Editing a minibinder against UPF0102 protein D6B27_04010

The target is UPF0102 protein D6B27_04010 from a Gammaproteobacteria bacterium.

Target sequence: MDFFRKNSKKETGDSGEKLAQTKLKKHGLTLVNKNYRAKIGEIDLIMRDSDYIVFVEVRVRLNNRYASGAESVTYRKQQKIIKTAQLFLQQNPKYADMPARFDVVDIASGNNMEEYRIDWIKNAFQIESV

Starting binder sequence: SKEEKYKALLKFIAELMAVVAKREGKDIKELSDDEFLEAYKNLGEKAKPEEFSKLLEKKAEEDDELAVFIFLSMIKGLEGIDIKKLMEVAKQ

Here is the predicted structure of the unmutated complex.
Amino acid sequence: MDFFRKNSKKETGDSGEKLAQTKLKKHGLTLVNKNYRAKIGEIDLIMRDSDYIVFVEVRVRLNNRYASGAESVTYRKQQKIIKTAQLFLQQNPKYADMPARFDVVDIASGNNMEEYRIDWIKNAFQIESV
Amino acid sequence: SKEEKYKALLKFIAELMAVVAKREGKDIKELSDDEFLEAYKNLGEKAKPEEFSKLLEKKAEEDDELAVFIFLSMIKGLEGIDIKKLMEVAKQ
């Protein structure tokens, strides 16, 4: 069956984001924006958790190369997400004064094909101080 | 269990096939065995991404671990599916 062979990356991404969004909504978060795109980067999900504005990176991993999903988001990727989030806040002043948080939702299979999981890693990385 | 996860995967495949069939003006339960096999073989080409993600979201609302199992199983590809069992599930 070739369900994902022709368009698999986009379809995989969209479905993974829906799984992540559903999990976060079950925990009381609300959707603010999805697939926010700017010239400098993209953010998969932007959610609200009480007083926090939450920028979410969704990872789909078919192997167990990293100990956690947070480790799978490289420093360079983190910086792109942070810069893109800052642009979002500049363009959306009603969220600009809210404390920001950067979360990862990790959808992974283990080395054993039967170990499938979805993990929500709160505050997976932060803006570094100067 | 393994058996419960596999049964859930078959049910999901059958539901997706039913959505595609309905869009084509057909009832999955009324297909001949040959028509069913052809629909299954063409499922990946014919199913729309939004049809898949909508059904998957519905499963995730019920059981997110099972939805993840279904999602990753579909990404890795479907090998060794018992077509007779799939037909039984689809026509219940």

Every structure and binding outcome described here comes from computational prediction, not measurement.

The first design makes the edit V68→Q in binder helix 4, where the valine rests against target Y116, R117 and I118. With this edit in place, the binder is predicted to bind far worse than the start, which remains the running best. No reliable bound arrangement emerges. A longer, polar amide probably fits poorly where a small hydrophobic side chain was sheltered.

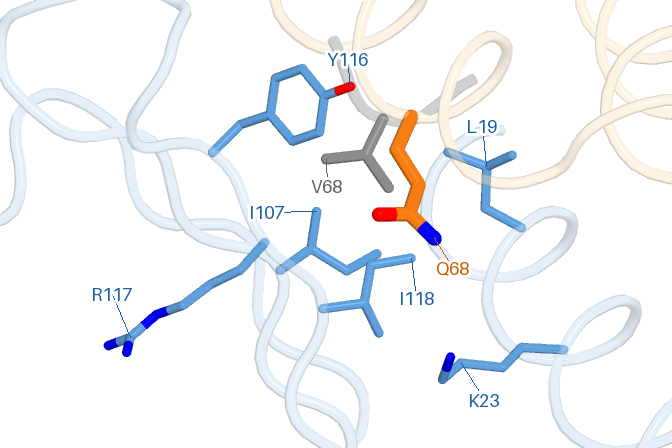
V68→Q is shown near target Y116, R117 and I118, with the old side chain gray, the new one orange and target residues blue. These views use one predicted model apiece and draw its polar contacts as dashes; a bond that most other predictions lack is treated as absent in the text.

Next comes F71→W/L72→F. Binder F71 lies among target T12, S15, G16, L19, V60 and I107, while L72 touches target I107, A108, S109 and Y116. I'd call the pair about neutral for predicted binding, so it isn't kept. W71 retains the same partners, and F72 trades target S109 for V60 and L62. Both sites seem to accommodate larger aromatics, though opposing effects could be cancelling.

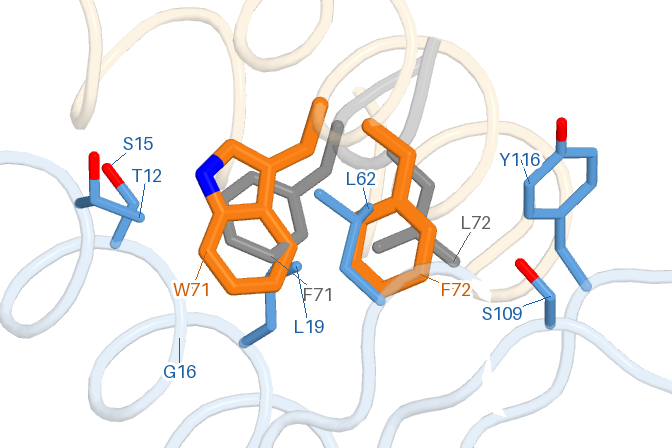
F71→W/L72→F is shown with target T12, S15, L19, L62 and Y116.

In K2→S/F69→Y/L72→H/M74→F, the old residues touch, respectively, target E114, Y116, the patch around I107, and F3. Against the target, these edits make for an essentially unchanged binder in the prediction, and the start stands. S2 nearly loses target E114, Y69 stays on Y116, and F74 adds F4. H72 leaves target I107 but hydrogen bonds to Y116 and the L62 backbone, perhaps compensating for lost hydrophobic contact.

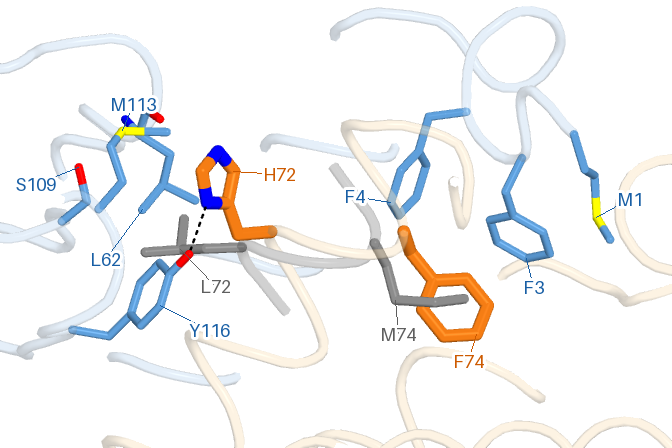
L72→H/M74→F is shown with target F3, F4, L62, M113 and Y116.

A67→Y/V68→I enlarges an alanine that grazes target L19 and the valine beside target Y116 and I118. Given these edits, the binder is expected to bind far worse, so both are dropped. The model cannot place it convincingly. I suspect crowding along helix 4, but either edit could be responsible.

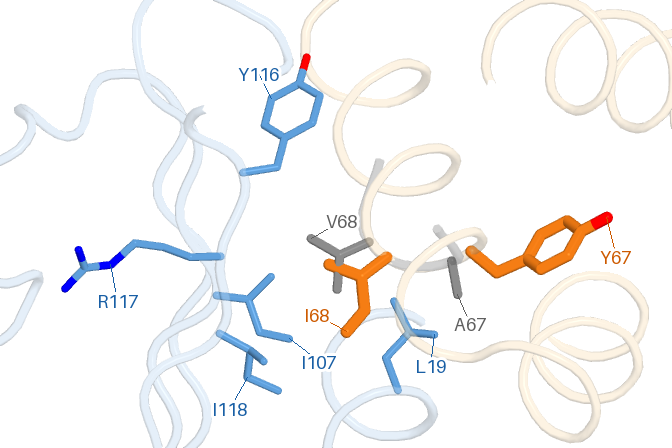
A67→Y/V68→I is shown with target L19, I107, Y116 and I118.

K5→R changes a helix 1 lysine that only brushes target E114. With arginine there, predicted binding improves, and this becomes the running best. Binder R5 lies against target Y116, plausibly because its flat guanidinium group suits an aromatic ring. Elsewhere, binder L72 exchanges target Y116 for M113, and binder K76 gains a hydrogen bond to the target N111 backbone.

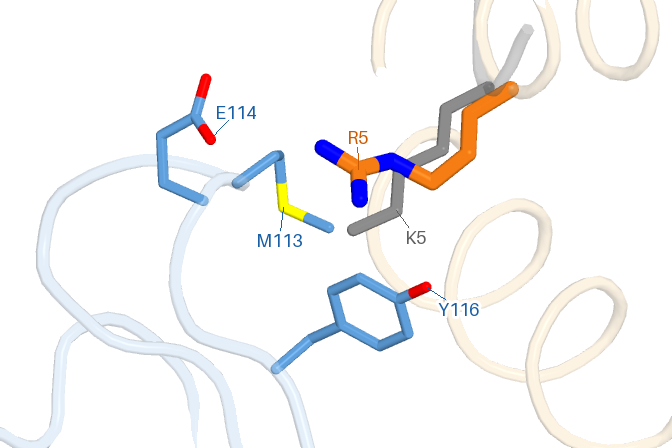
K5→R is shown with target M113, E114 and Y116.

On that background comes A47→K/L56→V/L72→E/I75→S. Binder A47 touches target F3, L56 meets target L19, L72 meets target I107, S109 and M113, and I75 covers target F4, T12 and L62. I'd call this set a heavy loser for predicted binding, and it is discarded. There is no dependable complex to inspect. Burying a glutamate in hydrophobic surroundings is one likely cost, though all four edits alter nonpolar contacts.

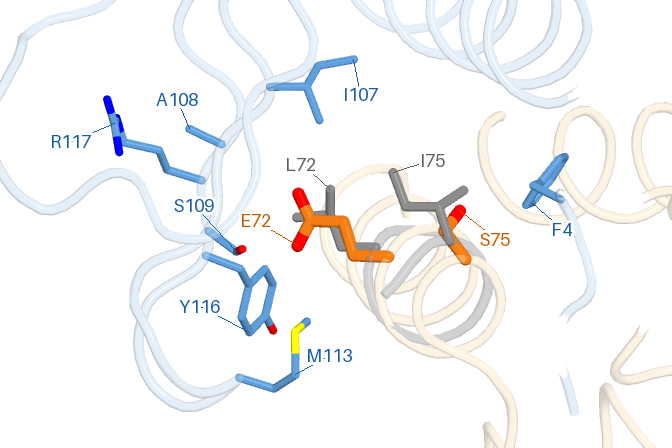
L72→E/I75→S is laid onto the earlier design's pose, near target F4, I107, S109 and M113.

E57→A/L72→M replaces the helix 3 glutamate that forms a salt bridge with target K18, plus the leucine beside target I107. The pair makes for a worse binder in the prediction and isn't carried forward. A57 still touches target K18, and M72 reaches target L62, I107, A108 and Y116, but binder R5 loses its contact with that tyrosine. The missing charge pair may explain the decline, although the methionine could contribute.

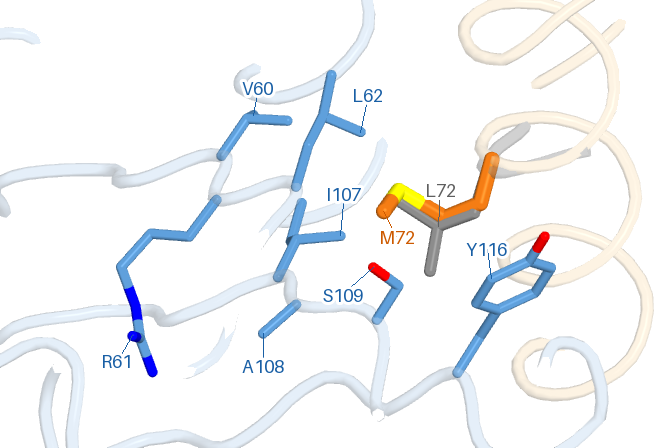
L72→M is shown with target L62, I107, A108 and Y116.

A47→G/F71→Q/L72→V alters the loop alanine on target F3 and the two helix 4 residues that share target I107. If the binder is given these edits, it is expected to bind far worse, so the running best holds. Its position on the target becomes uncertain. Removing the broadly contacting ring while shortening its neighbor probably strips away too much hydrophobic surface.

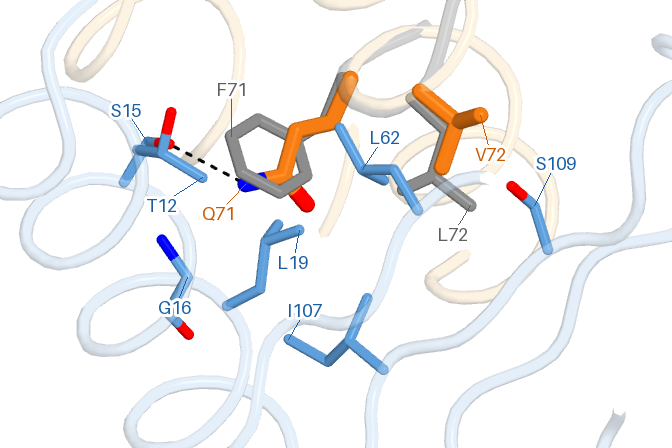
F71→Q/L72→V is shown with target T12, G16, L19, L62 and I107.

The next design is S53→N/E65→Y/F69→Y. Binder S53 touches target K18, E65 skims target Y116 and I118, and F69 sits against target M113 and Y116. With these in place, the binder is predicted to bind better, and all three join the running best. N53 hydrogen bonds to target S15, Y65 settles against target Y116, and Y69 keeps the phenylalanine's partners. The longer amide and the added ring are both plausible contributors, but neither is tested alone.

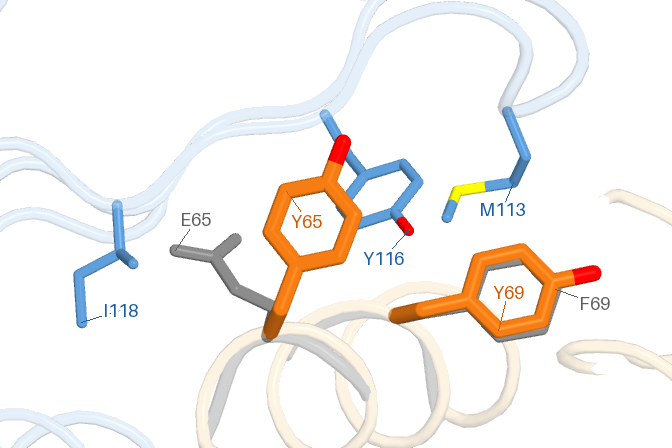
E65→Y/F69→Y is shown with target M113, Y116 and I118.

N53→D/L56→N/Y69→D/I75→L edits the binder's contacts with, in order, target S15, L19, the M113 and Y116 pair, and the F4, T12 and L62 cluster. I'd call it a loser by a wide margin for modelled binding, and none of it stays. No trustworthy placement results. My guess is that polar or charged groups are poor replacements against the target's leucine and tyrosine, where they would shed water for little return.

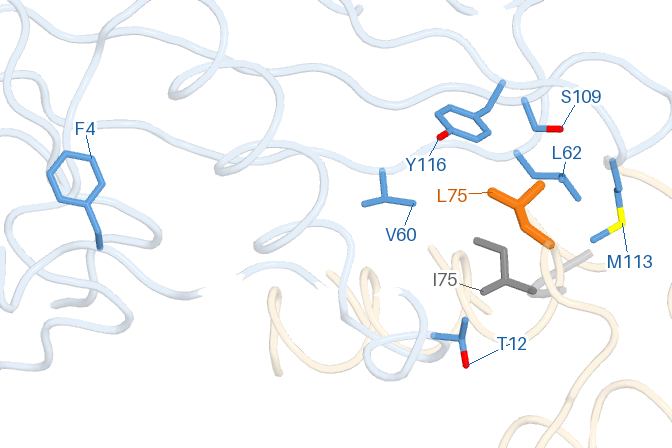
I75→L is shown with target F4, T12, V60 and L62.

E57→R reverses the charge on the binder's salt bridge partner for target K18. Against the target, this makes for a far worse binder by prediction, so E57 stays. The arginine puts a positive charge close to the lysine, presumably turning attraction into repulsion. That fits the milder decline in the design carrying a neutral alanine here.

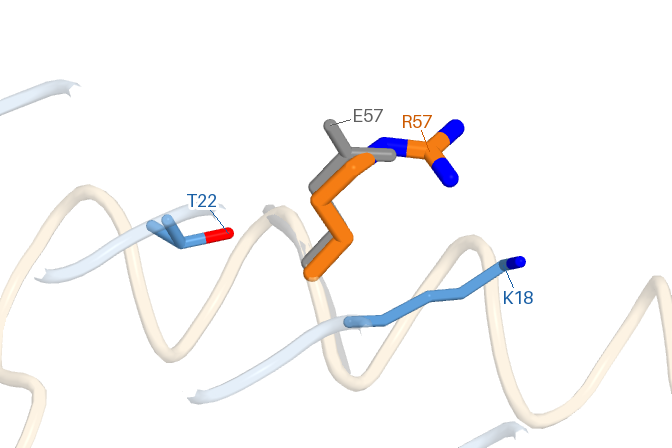
E57→R is shown with target K18 and T22.

D64→E/L72→F lengthens the aspartate paired with target K23 and replaces the leucine now touching target L62, I107, A108, S109 and M113. Given both, the binder is expected to bind better, and it becomes the running best. E64 keeps the salt bridge and also nestles against target K23 and I118. F72 adds target V60, R61 and Y116 while giving up M113. Fuller packing probably helps, but F72 also appeared in a neutral design, so I can't credit it alone.

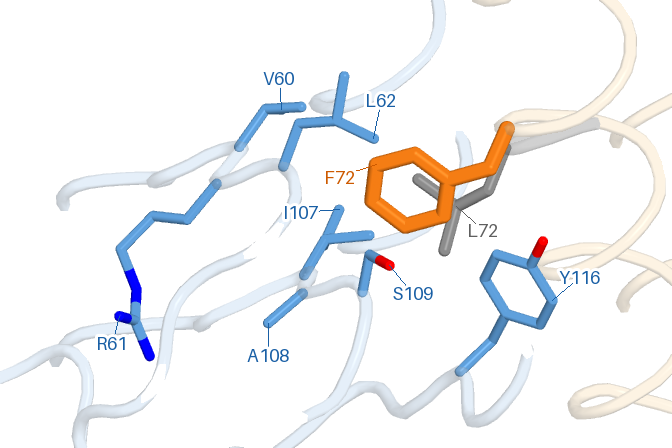
L72→F is shown with target V60, R61, L62, I107 and Y116.

E45→W changes a helix 2 glutamate that forms a salt bridge with the target's R5. With tryptophan in place, predicted binding is about the same, and the edit is left out. The indole lies against that arginine, perhaps substituting for the charge pair. Binder L78 moves from target M1 to F3, and binder K2 loses its salt bridge to target E114.

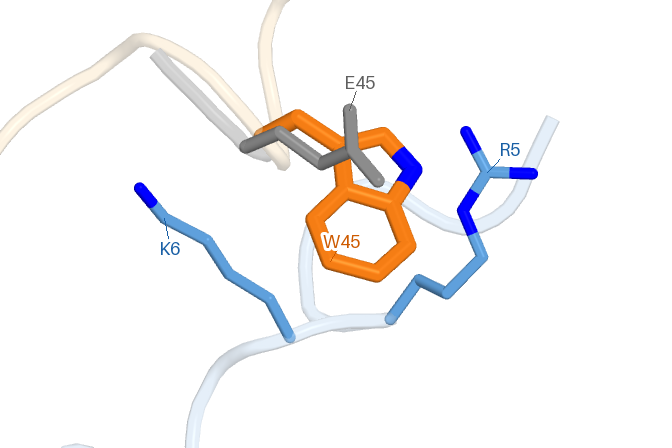
E45→W is shown with target R5 and K6.

In K41→V/L43→V/A60→G, binder L43 touches target M1 and K41 just reaches it, while A60 sits on target T22 and hydrogen bonds through its backbone to target K26. I'd call this a large loss for predicted binding, and the running best is unchanged. With no credible pose, contacts can't explain it. Glycine and valine both favor helices less than the residues they replace, which may matter.

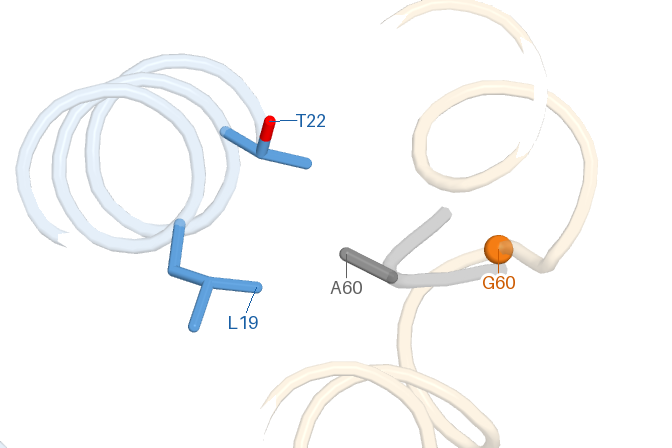
A60→G is laid onto the earlier design's pose, beside target L19 and T22.

Y40→F/L43→I/E61→W changes two helix 2 residues on target M1 and a glutamate at the fringe of target T22 and K26. The combination makes for a much poorer binder in the prediction and is set aside. The model finds no convincing way to seat it. A bulky tryptophan or altered helix 2 packing could be the cause, but the old contacts don't settle it.

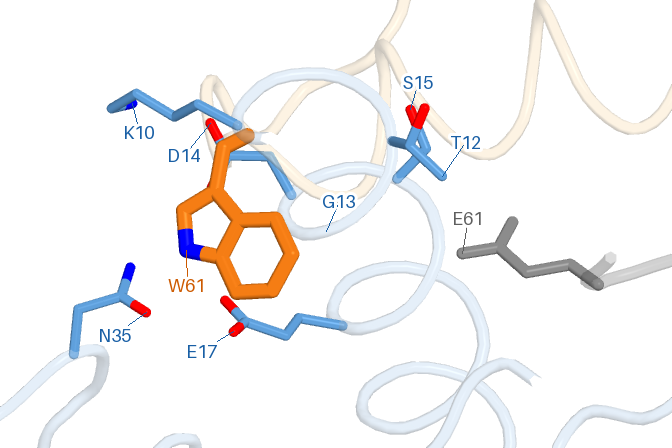
E61→W is laid onto the earlier design's pose, with target K10, D14, E17 and N35 drawn.

F71→H edits the ring that spans target T12, S15, G16 and L19 on a helix and V60 and I107 on strands. Given histidine, the binder is expected to bind far worse, so F71 remains. H71 holds only target S15 and L19, and binder A60 loses its hydrogen bond to target K26. Together with the tryptophan and glutamine designs, this suggests the site needs a large, mostly nonpolar ring.

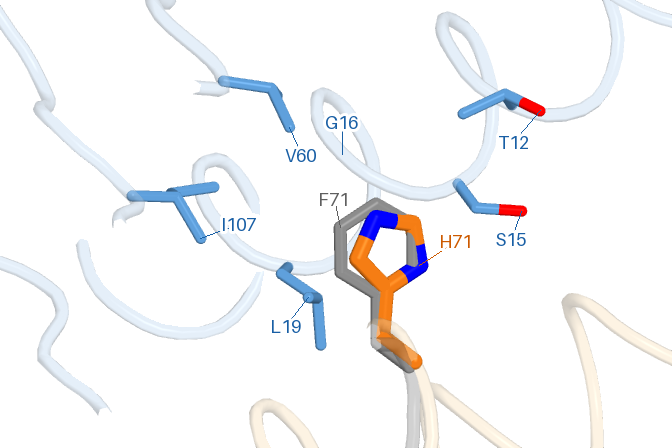
F71→H is shown with target T12, S15, G16, L19, V60 and I107.

In A47→V/S73→A/I75→S/K76→F, binder A47 touches target F3, S73 has no consistent partner, I75 meets target F4 and T12, and K76 lies along target L62 and M113. With these edits in place, the binder is predicted to bind better and becomes the running best. The pose shifts: F76 covers target T12, V60 and L62, and S75 makes a backbone hydrogen bond to target R5. V47 has no lasting contact, A73 grazes target F3, and binder L16 and F52 let go of that residue. The new ring may take over the hydrophobic role of I75, which would help explain why serine is tolerated here, though no edit is isolated.

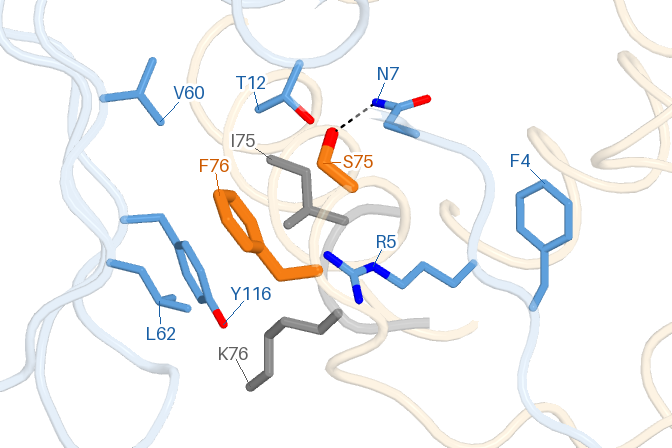
I75→S/K76→F is shown with target F4, R5, T12, V60 and L62.

That design is the overall best and is predicted to bind far better than the start, with a confidently modelled interface. It carries K5→R/A47→V/S53→N/D64→E/E65→Y/F69→Y/L72→F/S73→A/I75→S/K76→F.

Final binder sequence: SKEERYKALLKFIAELMAVVAKREGKDIKELSDDEFLEAYKNLGEKVKPEEFNKLLEKKAEEDEYLAVYIFFAMSFGLEGIDIKKLMEVAKQ

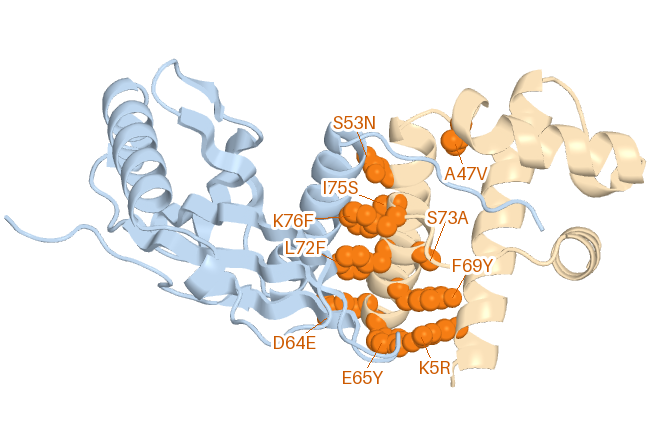
The whole final complex is shown with the target pale blue, the binder pale orange and side chains that differ from the start as orange spheres.

For this target, the predictions favor a hydrophobic, aromatic face on binder helix 4. The clearest requirement is a large ring at 71, bridging the target's helix and strands. Phenylalanines at 72 and 76 extend that face over target V60 and L62, though each arrived with other edits. A compact valine at binder 68 suits the spot beside target Y116 and I118. Binder R5, Y65 and Y69 also gather around that tyrosine, and of these only the arginine is shown to help by itself.

Around this core, the predictions favor acids at binder 57 and 64, facing target K18 and K23. On helix 3, the best design also has a hydrogen bonding N53 for target S15, a hydrophobic L56 for target L19 and a small A60 against target T22. The predictions argue most directly against a positive charge at binder 57, a smaller polar ring at 71 and glutamine at 68. With less certainty, because the edits came in groups, they also disfavor extra bulk at 67 and 68, acids at 69 or 72, a polar residue at 56 and glycine at 60.